The target is a GAF domain-containing protein from Deinococcus sp. 14RED07, and the sequence used may cover only one domain. The modelled site consists mostly of loops, with hydrophobic side chains flanked by acidic residues. The binder is an antibody Fv.

Target sequence: MSADFMPPIDPSADQRRLEVLASYRILDTPAEAAFNRLAHLSADVFDVPLAAVTFMTQDEQWFKACVGAELQVNARSGSFCQALFEVGAPDVLVVPDTLADDRFKDFAVVSGFPFLRFYAGAPLVSPEGVRIGTLCLYDVV

Starting design: VH: EVKLQESGPSLVKPSQTLSLTCSVTGDSITNNLWSWIRQFPGNRLEYMGFVLRPDRTNYNPSLKSRISITRDTSKNQYYLDLNSVTTEDTAVYYCANGQLGYWGQGTTVTVSS VL: DIELTQSPATLSVTPGNSVSISCRASQSLLNSNGKNDLFWYQQKSHESPRLLIKYASELFSGIPSRFSGSGSGTDFTLSINSVETEDLAVYFCQQSRSNPLTFGGGTKLEIK

Backbone model:
Amino acid sequence: MSADFMPPIDPSADQRRLEVLASYRILDTPAEAAFNRLAHLSADVFDVPLAAVTFMTQDEQWFKACVGAELQVNARSGSFCQALFEVGAPDVLVVPDTLADDRFKDFAVVSGFPFLRFYAGAPLVSPEGVRIGTLCLYDVV
Amino acid sequence: EVKLQESGPSLVKPSQTLSLTCSVTGDSITNNLWSWIRQFPGNRLEYMGFVLRPDRTNYNPSLKSRISITRDTSKNQYYLDLNSVTTEDTAVYYCANGQLGYWGQGTTVTVSS
Amino acid sequence: DIELTQSPATLSVTPGNSVSISCRASQSLLNSNGKNDLFWYQQKSHESPRLLIKYASELFSGIPSRFSGSGSGTDFTLSINSVETEDLAVYFCQQSRSNPLTFGGGTKLEIK
Repeated sequence: MSADFMPPIDPSADQRRLEVLASYRILDTPAEAAFNRLAHLSADVFDVPLAAVTFMTQDEQWFKACVGAELQVNARSGSFCQALFEVGAPDVLVVPDTLADDRFKDFAVVSGFPFLRFYAGAPLVSPEGVRIGTLCLYDVV
Repeated sequence: EVKLQESGPSLVKPSQTLSLTCSVTGDSITNNLWSWIRQFPGNRLEYMGFVLRPDRTNYNPSLKSRISITRDTSKNQYYLDLNSVTTEDTAVYYCANGQLGYWGQGTTVTVSS
Repeated sequence: DIELTQSPATLSVTPGNSVSISCRASQSLLNSNGKNDLFWYQQKSHESPRLLIKYASELFSGIPSRFSGSGSGTDFTLSINSVETEDLAVYFCQQSRSNPLTFGGGTKLEIK
């Protein structure tokens, strides 16, 4: 039996996740005050300049709410929070120093503008028990 | 429509501090990172740095000991302070948003005795 | 610092013809998202720079489609198809892959 490799993403589990996400009809919807308040509260509580509520599509991290700057939709593979959707993903991802983390030090937003230095993220879990998005915190120091 | 406008003195003496203001209209300054760029005689452009919020800045390392970029959300303005200027700091100074998509018209600063 | 070298320094063209401007980076500008952190600007006389192209090939909002960008890694090209008289300007490339952000030395486009 050849099973030495597990892909970082389980394709059948990810397909179910995307179906659950689609059922909430959240993608491409306008900004909503409740999500903005959550992001603002999170930025204030943790004393970070940037916070976001995001949802992970097949190929992209889509931003439902952003605080501190306009964060752009980015490729799933180039997002910190993809690690929260991988097999064996942690309950919380904390990257205290992006330059010291081989997973992230060469990311677009780390080695390039705006030179992010910190990330923390927690999954948004649906009632079906499926991770559909993240609450993200970012900092430049 | 975001608009940026630089203001400040056009003449500064050597060893003094160059202080400029950028007034932003059409967006809140809390919604973006905000940059300063300068252009020397001969067209060379130099990125100076950005401010995101108080004590959250990123500066060109060549300027780090002399530069401060700050903001005032109540006036919707952000500022450049460049200490200990010399004639080599003579340039046109531009403010811009963090992604450099929207620029002010620029203000010429001459450093001369 | 990532050095950006533009060529040619000056270029003359008859309206209606096409031109290409080269920008070469001292290090790869390709990021982990598969995009190049390379941007093109136009600066007309007595004006501020105007963003034309994002991420090497993405046309900025409001820019005419006669402008296009191509290239990857260290070699990039700005192309202007069917040059118009209002395209008289200096053109700059700029990288955001490494701190500090840097600009190329510029290419002056002259209209014959």

All structures and effects on binding are computed with a model, not measured. H: and L: mark the binder's heavy and light chains, and unprefixed residues belong to the target. Numbering is sequential along each chain.

Initially, H:F50 and L:L101 rest against F113, while L:N99 and L:L101 meet F115. H:L52 covers P49, L50 and V140, and H:R53 and H:R56 form salt bridges with D47 and D139, respectively. Each design is compared with the parent sequence, the best so far, and only improvements are carried forward.

## Design 1: L:N33K

Relative to the parent sequence, L:N33K makes the predicted interaction much weaker. The original CDR-L1 asparagine lightly contacts N74, A75, G78 and A108. A long, charged lysine may fit poorly there, but the variant cannot be placed reliably enough to tell.

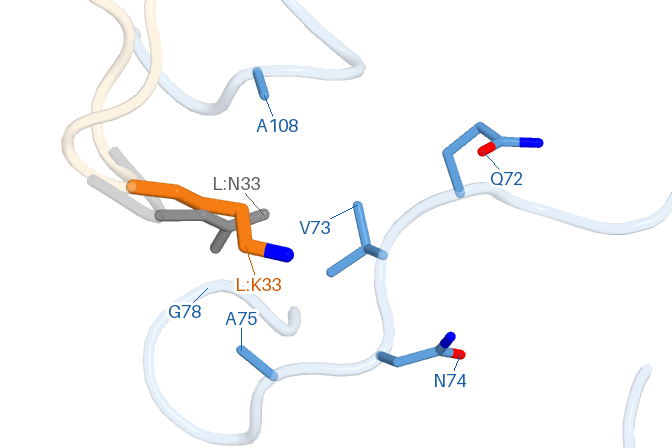
L:N33K near N74, A75, G78 and A108, with the old side chain gray, the new one orange and target residues blue. Only one of the repeated predictions is pictured each time, with dashes for its possible hydrogen bonds; some don't hold up in repeat predictions, and the text doesn't count them.

## Design 2: L:S32L

L:S32L brings a predicted loss in affinity. This CDR-L1 serine lies against F107 and hydrogen-bonds to the A108 backbone. Leucine contacts D106 and F107 but loses the bond, suggesting that nonpolar bulk does not replace the hydroxyl.

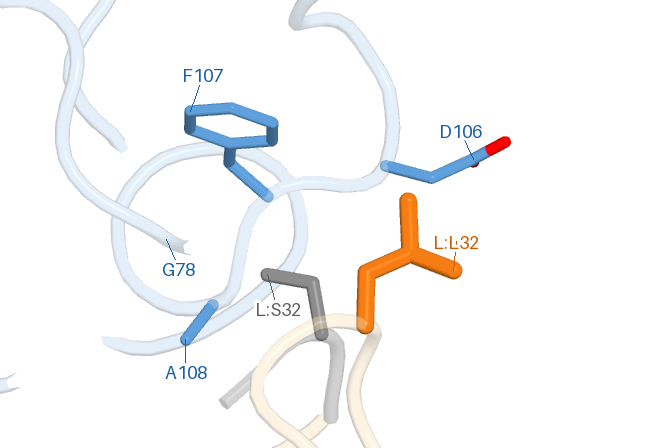
L:S32L beside D106, F107 and A108.

## Design 3: H:G101Y

H:G101Y has essentially no computed effect on binding. Neither residue makes lasting target contact from this CDR-H3 position, which probably explains why the ring adds nothing.

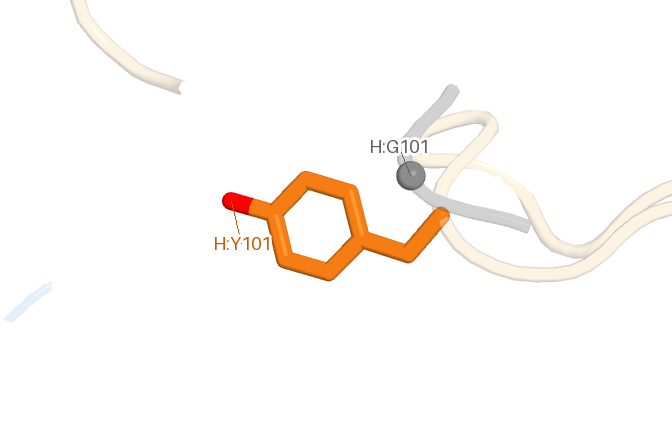
H:G101Y, with no target residue close enough to show.

## Design 4: L:N99D

The L:N99D variant is predicted to bind about as well as the parent sequence. Both side chains sit against F115 from CDR-L3, so their similar shape may matter more than charge.

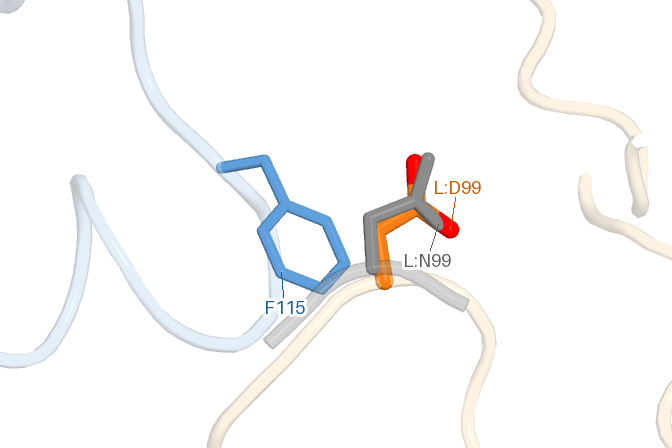
L:N99D beside F115.

## Design 5: L:Y55G

L:Y55G is modelled as affinity-neutral. The CDR-L2 tyrosine only grazes Q72, and glycine has no persistent contact, so the ring appears dispensable.

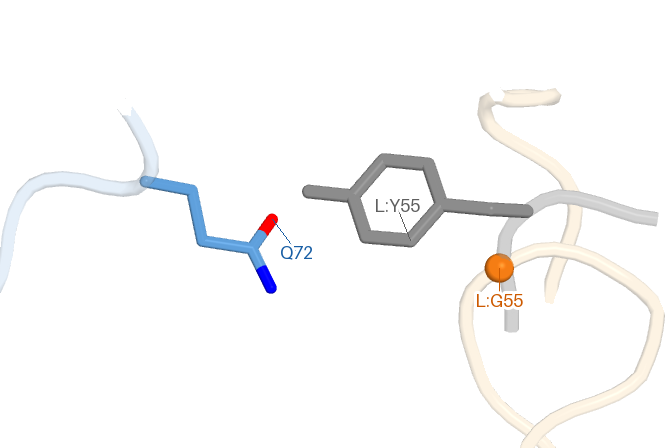
L:Y55G near Q72.

## Design 6: H:F50E + L:S32F

H:F50E + L:S32F greatly weakens the predicted interaction, leaving no reliable bound structure. The first mutation replaces a CDR-H2 ring touching F113 with a charge, and the second removes the hydroxyl bonded to A108. Either could be harmful, and their effects cannot be separated.

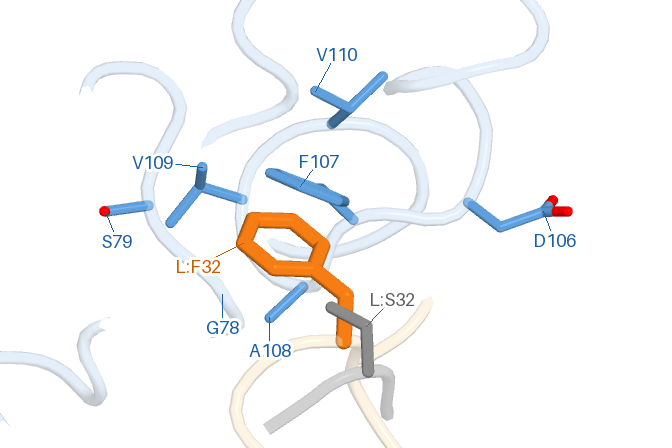
L:S32F laid onto the parent sequence's pose, near D106, F107 and A108.

## Design 7: H:G98H

H:G98H yields no clear change in predicted affinity. In CDR-H3, histidine turns glycine's marginal contact with F113 into packing. H:Q99 also gains contact with F113, and H:R53 with V48. The contacts do not explain why these additions bring no benefit.

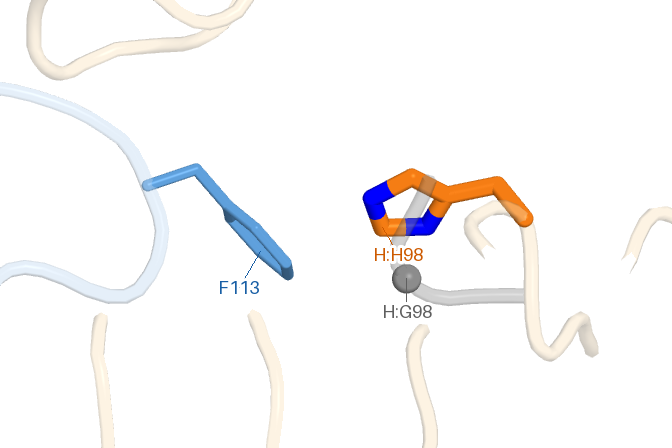
H:G98H beside F113.

## Design 8: L:L101Q

For L:L101Q, the computed effect on binding is negligible. Glutamine keeps the CDR-L3 leucine's contact with F113 but loses F115, implying that the second contact is not essential at this position.

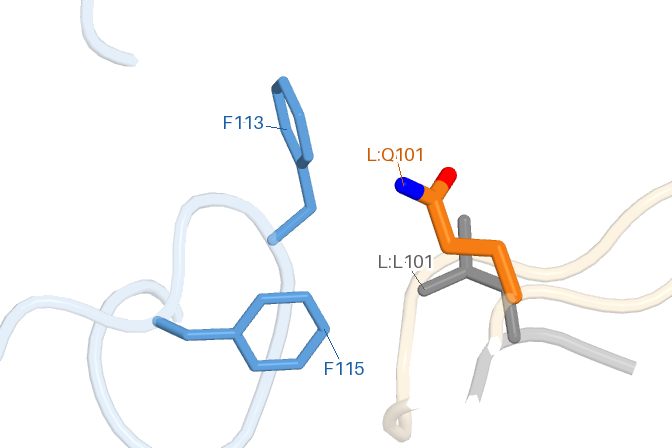
L:L101Q with F113 and F115.

## Design 9: H:L33T + L:S32P

The H:L33T + L:S32P variant is predicted to bind worse than the parent sequence. In CDR-H1, threonine replaces a loosely contacting leucine, meets F113 and makes a backbone hydrogen bond with G68. Proline lies against D106, F107 and A108 but lacks serine's hydrogen bond. Elsewhere, H:P54 gains contact with P49, and H:R53 loses its D47 salt bridge. The polar losses may outweigh the gains, though neither mutation is isolated.

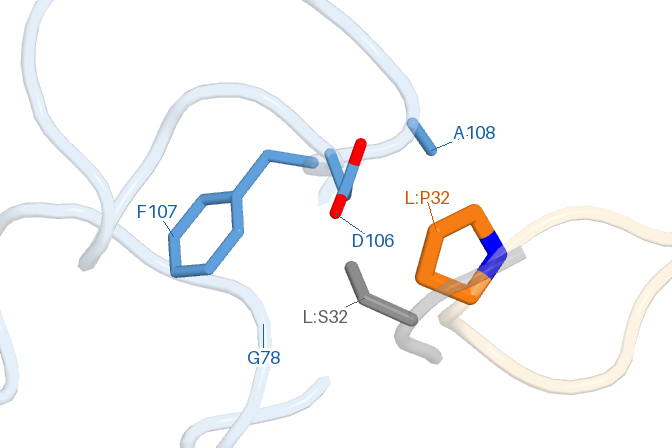
L:S32P beside D106, F107 and A108.

## Design 10: L:N33T

L:N33T is classed as neutral for predicted affinity. Of asparagine's light contacts, threonine retains only A108. The others therefore seem unimportant, and the earlier lysine result more likely reflects length or charge.

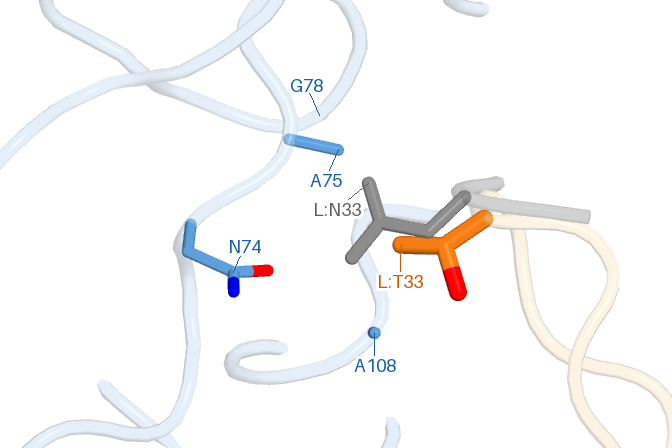
L:N33T near N74, A75, G78 and A108.

## Design 11: H:L33F

H:L33F strengthens the predicted interaction and enters the parent sequence. Where leucine only brushes A69, F113 and P114, phenylalanine packs against all three. The larger ring probably fills this hydrophobic patch more completely. L:S32 also gains a hydrogen bond to the D106 backbone.

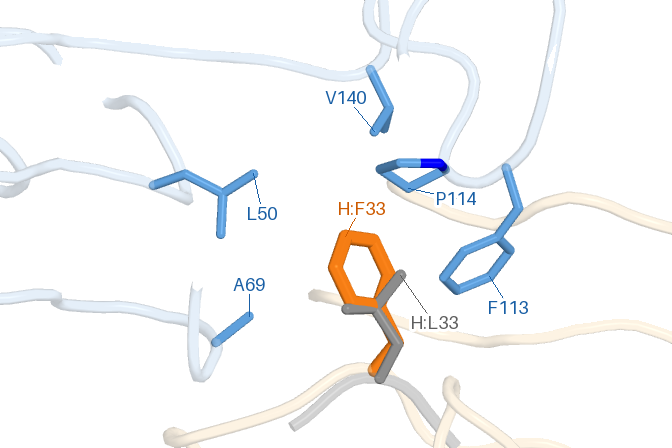
H:L33F among L50, A69, F113, P114 and V140.

## Design 12: H:G98A + L:S32Y

H:G98A + L:S32Y gives a loss in computed affinity. Alanine loses glycine's faint contact with F113, while tyrosine trades serine's hydrogen bonds to the D106 and A108 backbones for packing against D106 and F107. The resemblance to L:S32L points to the serine, although alanine may contribute.

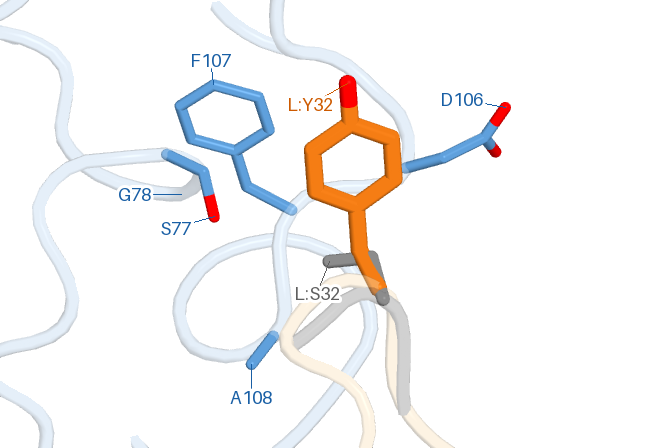
L:S32Y beside D106, F107 and A108.

## Design 13: H:N31I + H:N58D

The predicted effect of H:N31I + H:N58D on binding is strongly unfavorable. In CDR-H1, the backbone hydrogen bond between H:N31 and E70 disappears, and isoleucine only skims G68. In CDR-H2, aspartate loses asparagine's slight contact with F115. L:S32 also exchanges its D106 bond for contact with F107. A shift in CDR-H1 is a plausible cause, but neither mutation is tested alone.

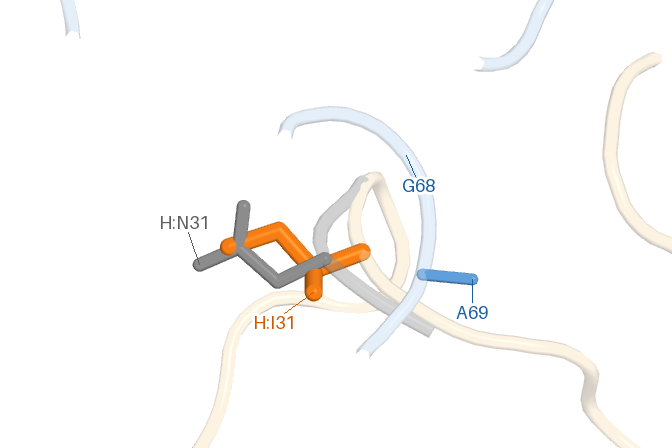
H:N31I near G68 and A69.

## Design 14: H:G98R

The H:G98R variant is expected to bind far worse than the parent sequence. Arginine grazes E70, whereas glycine grazes F113. Elsewhere, L:S32 gains contact with F107, and L:R97 a backbone hydrogen bond with G112. These contacts do not explain the loss. Since histidine is tolerated in the earlier parent sequence, arginine's length or charge may be responsible.

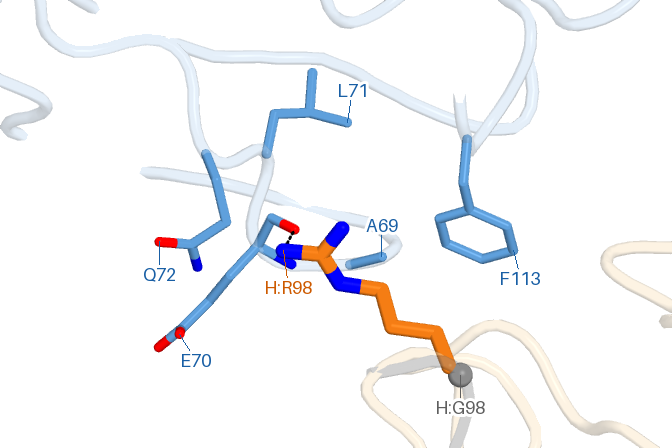
H:G98R near E70, L71, Q72 and F113.

## Design 15: H:T30D

H:T30D is modelled as affinity-enhancing and joins H:L33F in the parent sequence. This CDR-H1 position stays peripheral, adding a faint contact with A69 to one with G68. The larger change is at H:R53, which switches its salt bridge from D47 to D44, hydrogen-bonds to the P49 backbone and meets G68. L:S32 loses its D106 bond. The benefit may be indirect, with aspartate helping to reposition the arginine.

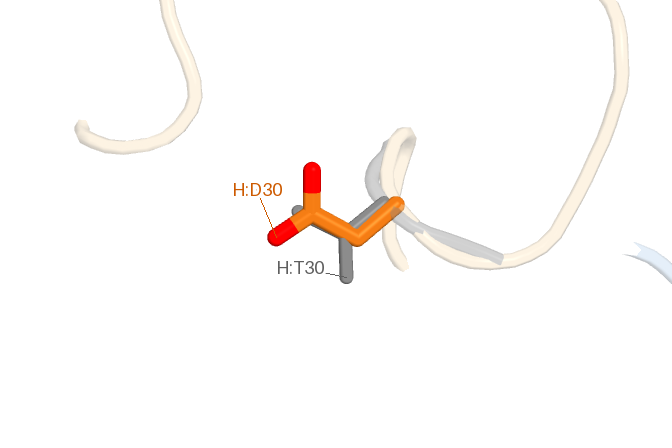
H:T30D, with no target residue close enough to show.

## Design 16: H:N32D + H:G101E

Relative to the parent sequence, H:N32D + H:G101E makes the predicted interaction stronger, and both mutations are kept. The CDR-H1 aspartate preserves asparagine's backbone hydrogen bond with G68. Glutamate, like glycine, has no stable target contact, and L:R97 loses its packing against S111. These contacts do not account for the gain, and neither mutation can be credited alone.

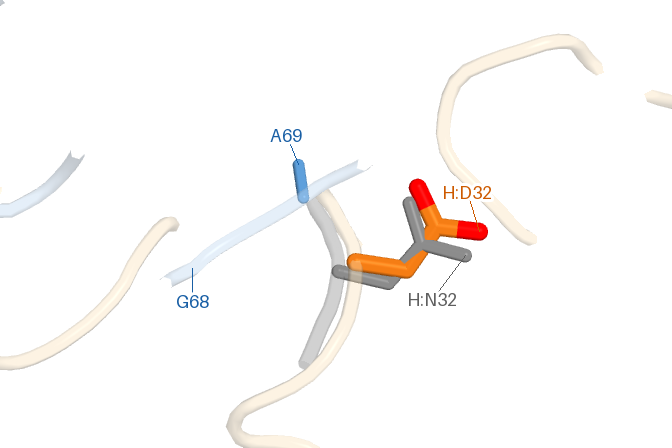
H:N32D beside G68 and A69.

## Design 17: L:S98A

L:S98A leaves predicted affinity about the same and is not retained. Both residues make only glancing contact with S111 and F115 from CDR-L3, so this hydroxyl appears to contribute little.

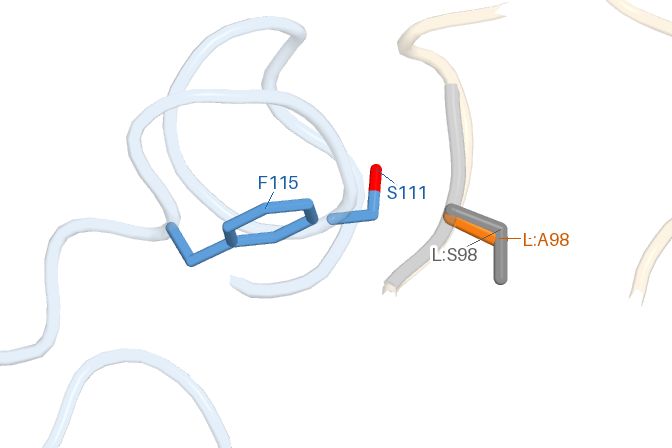
L:S98A near S111 and F115.

## Best design and target preferences

Design 16 is the best overall, carrying H:T30D + H:N32D + H:L33F + H:G101E. It is predicted to bind far better than the starting design, and its interface is modelled with confidence.

Final sequence: VH: EVKLQESGPSLVKPSQTLSLTCSVTGDSIDNDFWSWIRQFPGNRLEYMGFVLRPDRTNYNPSLKSRISITRDTSKNQYYLDLNSVTTEDTAVYYCANGQLEYWGQGTTVTVSS VL: DIELTQSPATLSVTPGNSVSISCRASQSLLNSNGKNDLFWYQQKSHESPRLLIKYASELFSGIPSRFSGSGSGTDFTLSINSVETEDLAVYFCQQSRSNPLTFGGGTKLEIK

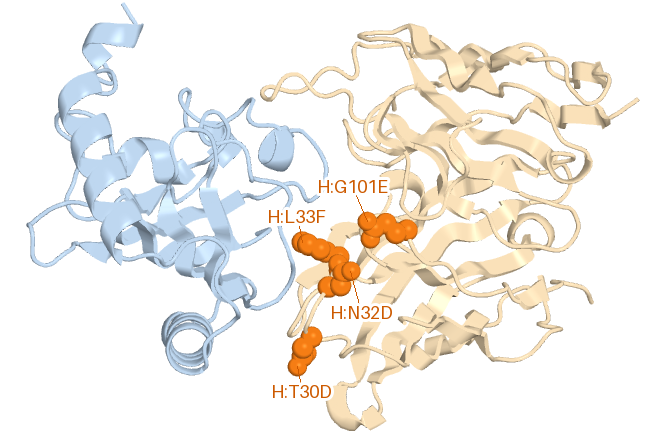
The final complex, with the target pale blue, the binder pale orange and side chains that differ from the start as orange spheres.

The predictions favor hydrophobic packing around F113. The clearest evidence is H:F33, whose ring reaches A69, L71, F113 and P114. H:F50 and L:L101 also meet F113, though the latter tolerates glutamine, and H:L52 covers P49, L50 and V140.

Polar contacts surround this core. H:R53 and H:R56 pair with D44 and D139, suggesting that both should stay basic, although neither is mutated. The backbones of H:D32 and L:S96 bond to G68 and F113, respectively, and L:R97 bonds to S111. The small hydroxyl side chain of L:S32, bonded to the A108 backbone, is preferred, as every design replacing it fares worse. The predictions also favor H:D30 and, as a pair, H:D32 and H:E101, possibly through indirect effects.

They disfavor long, positively charged side chains in place of L:N33 or H:G98, along with the combinations H:F50E + L:S32F and H:N31I + H:N58D. Extra contact alone does not ensure better predicted binding, and added packing is best sought where it leaves existing hydrogen bonds to the target's backbone intact.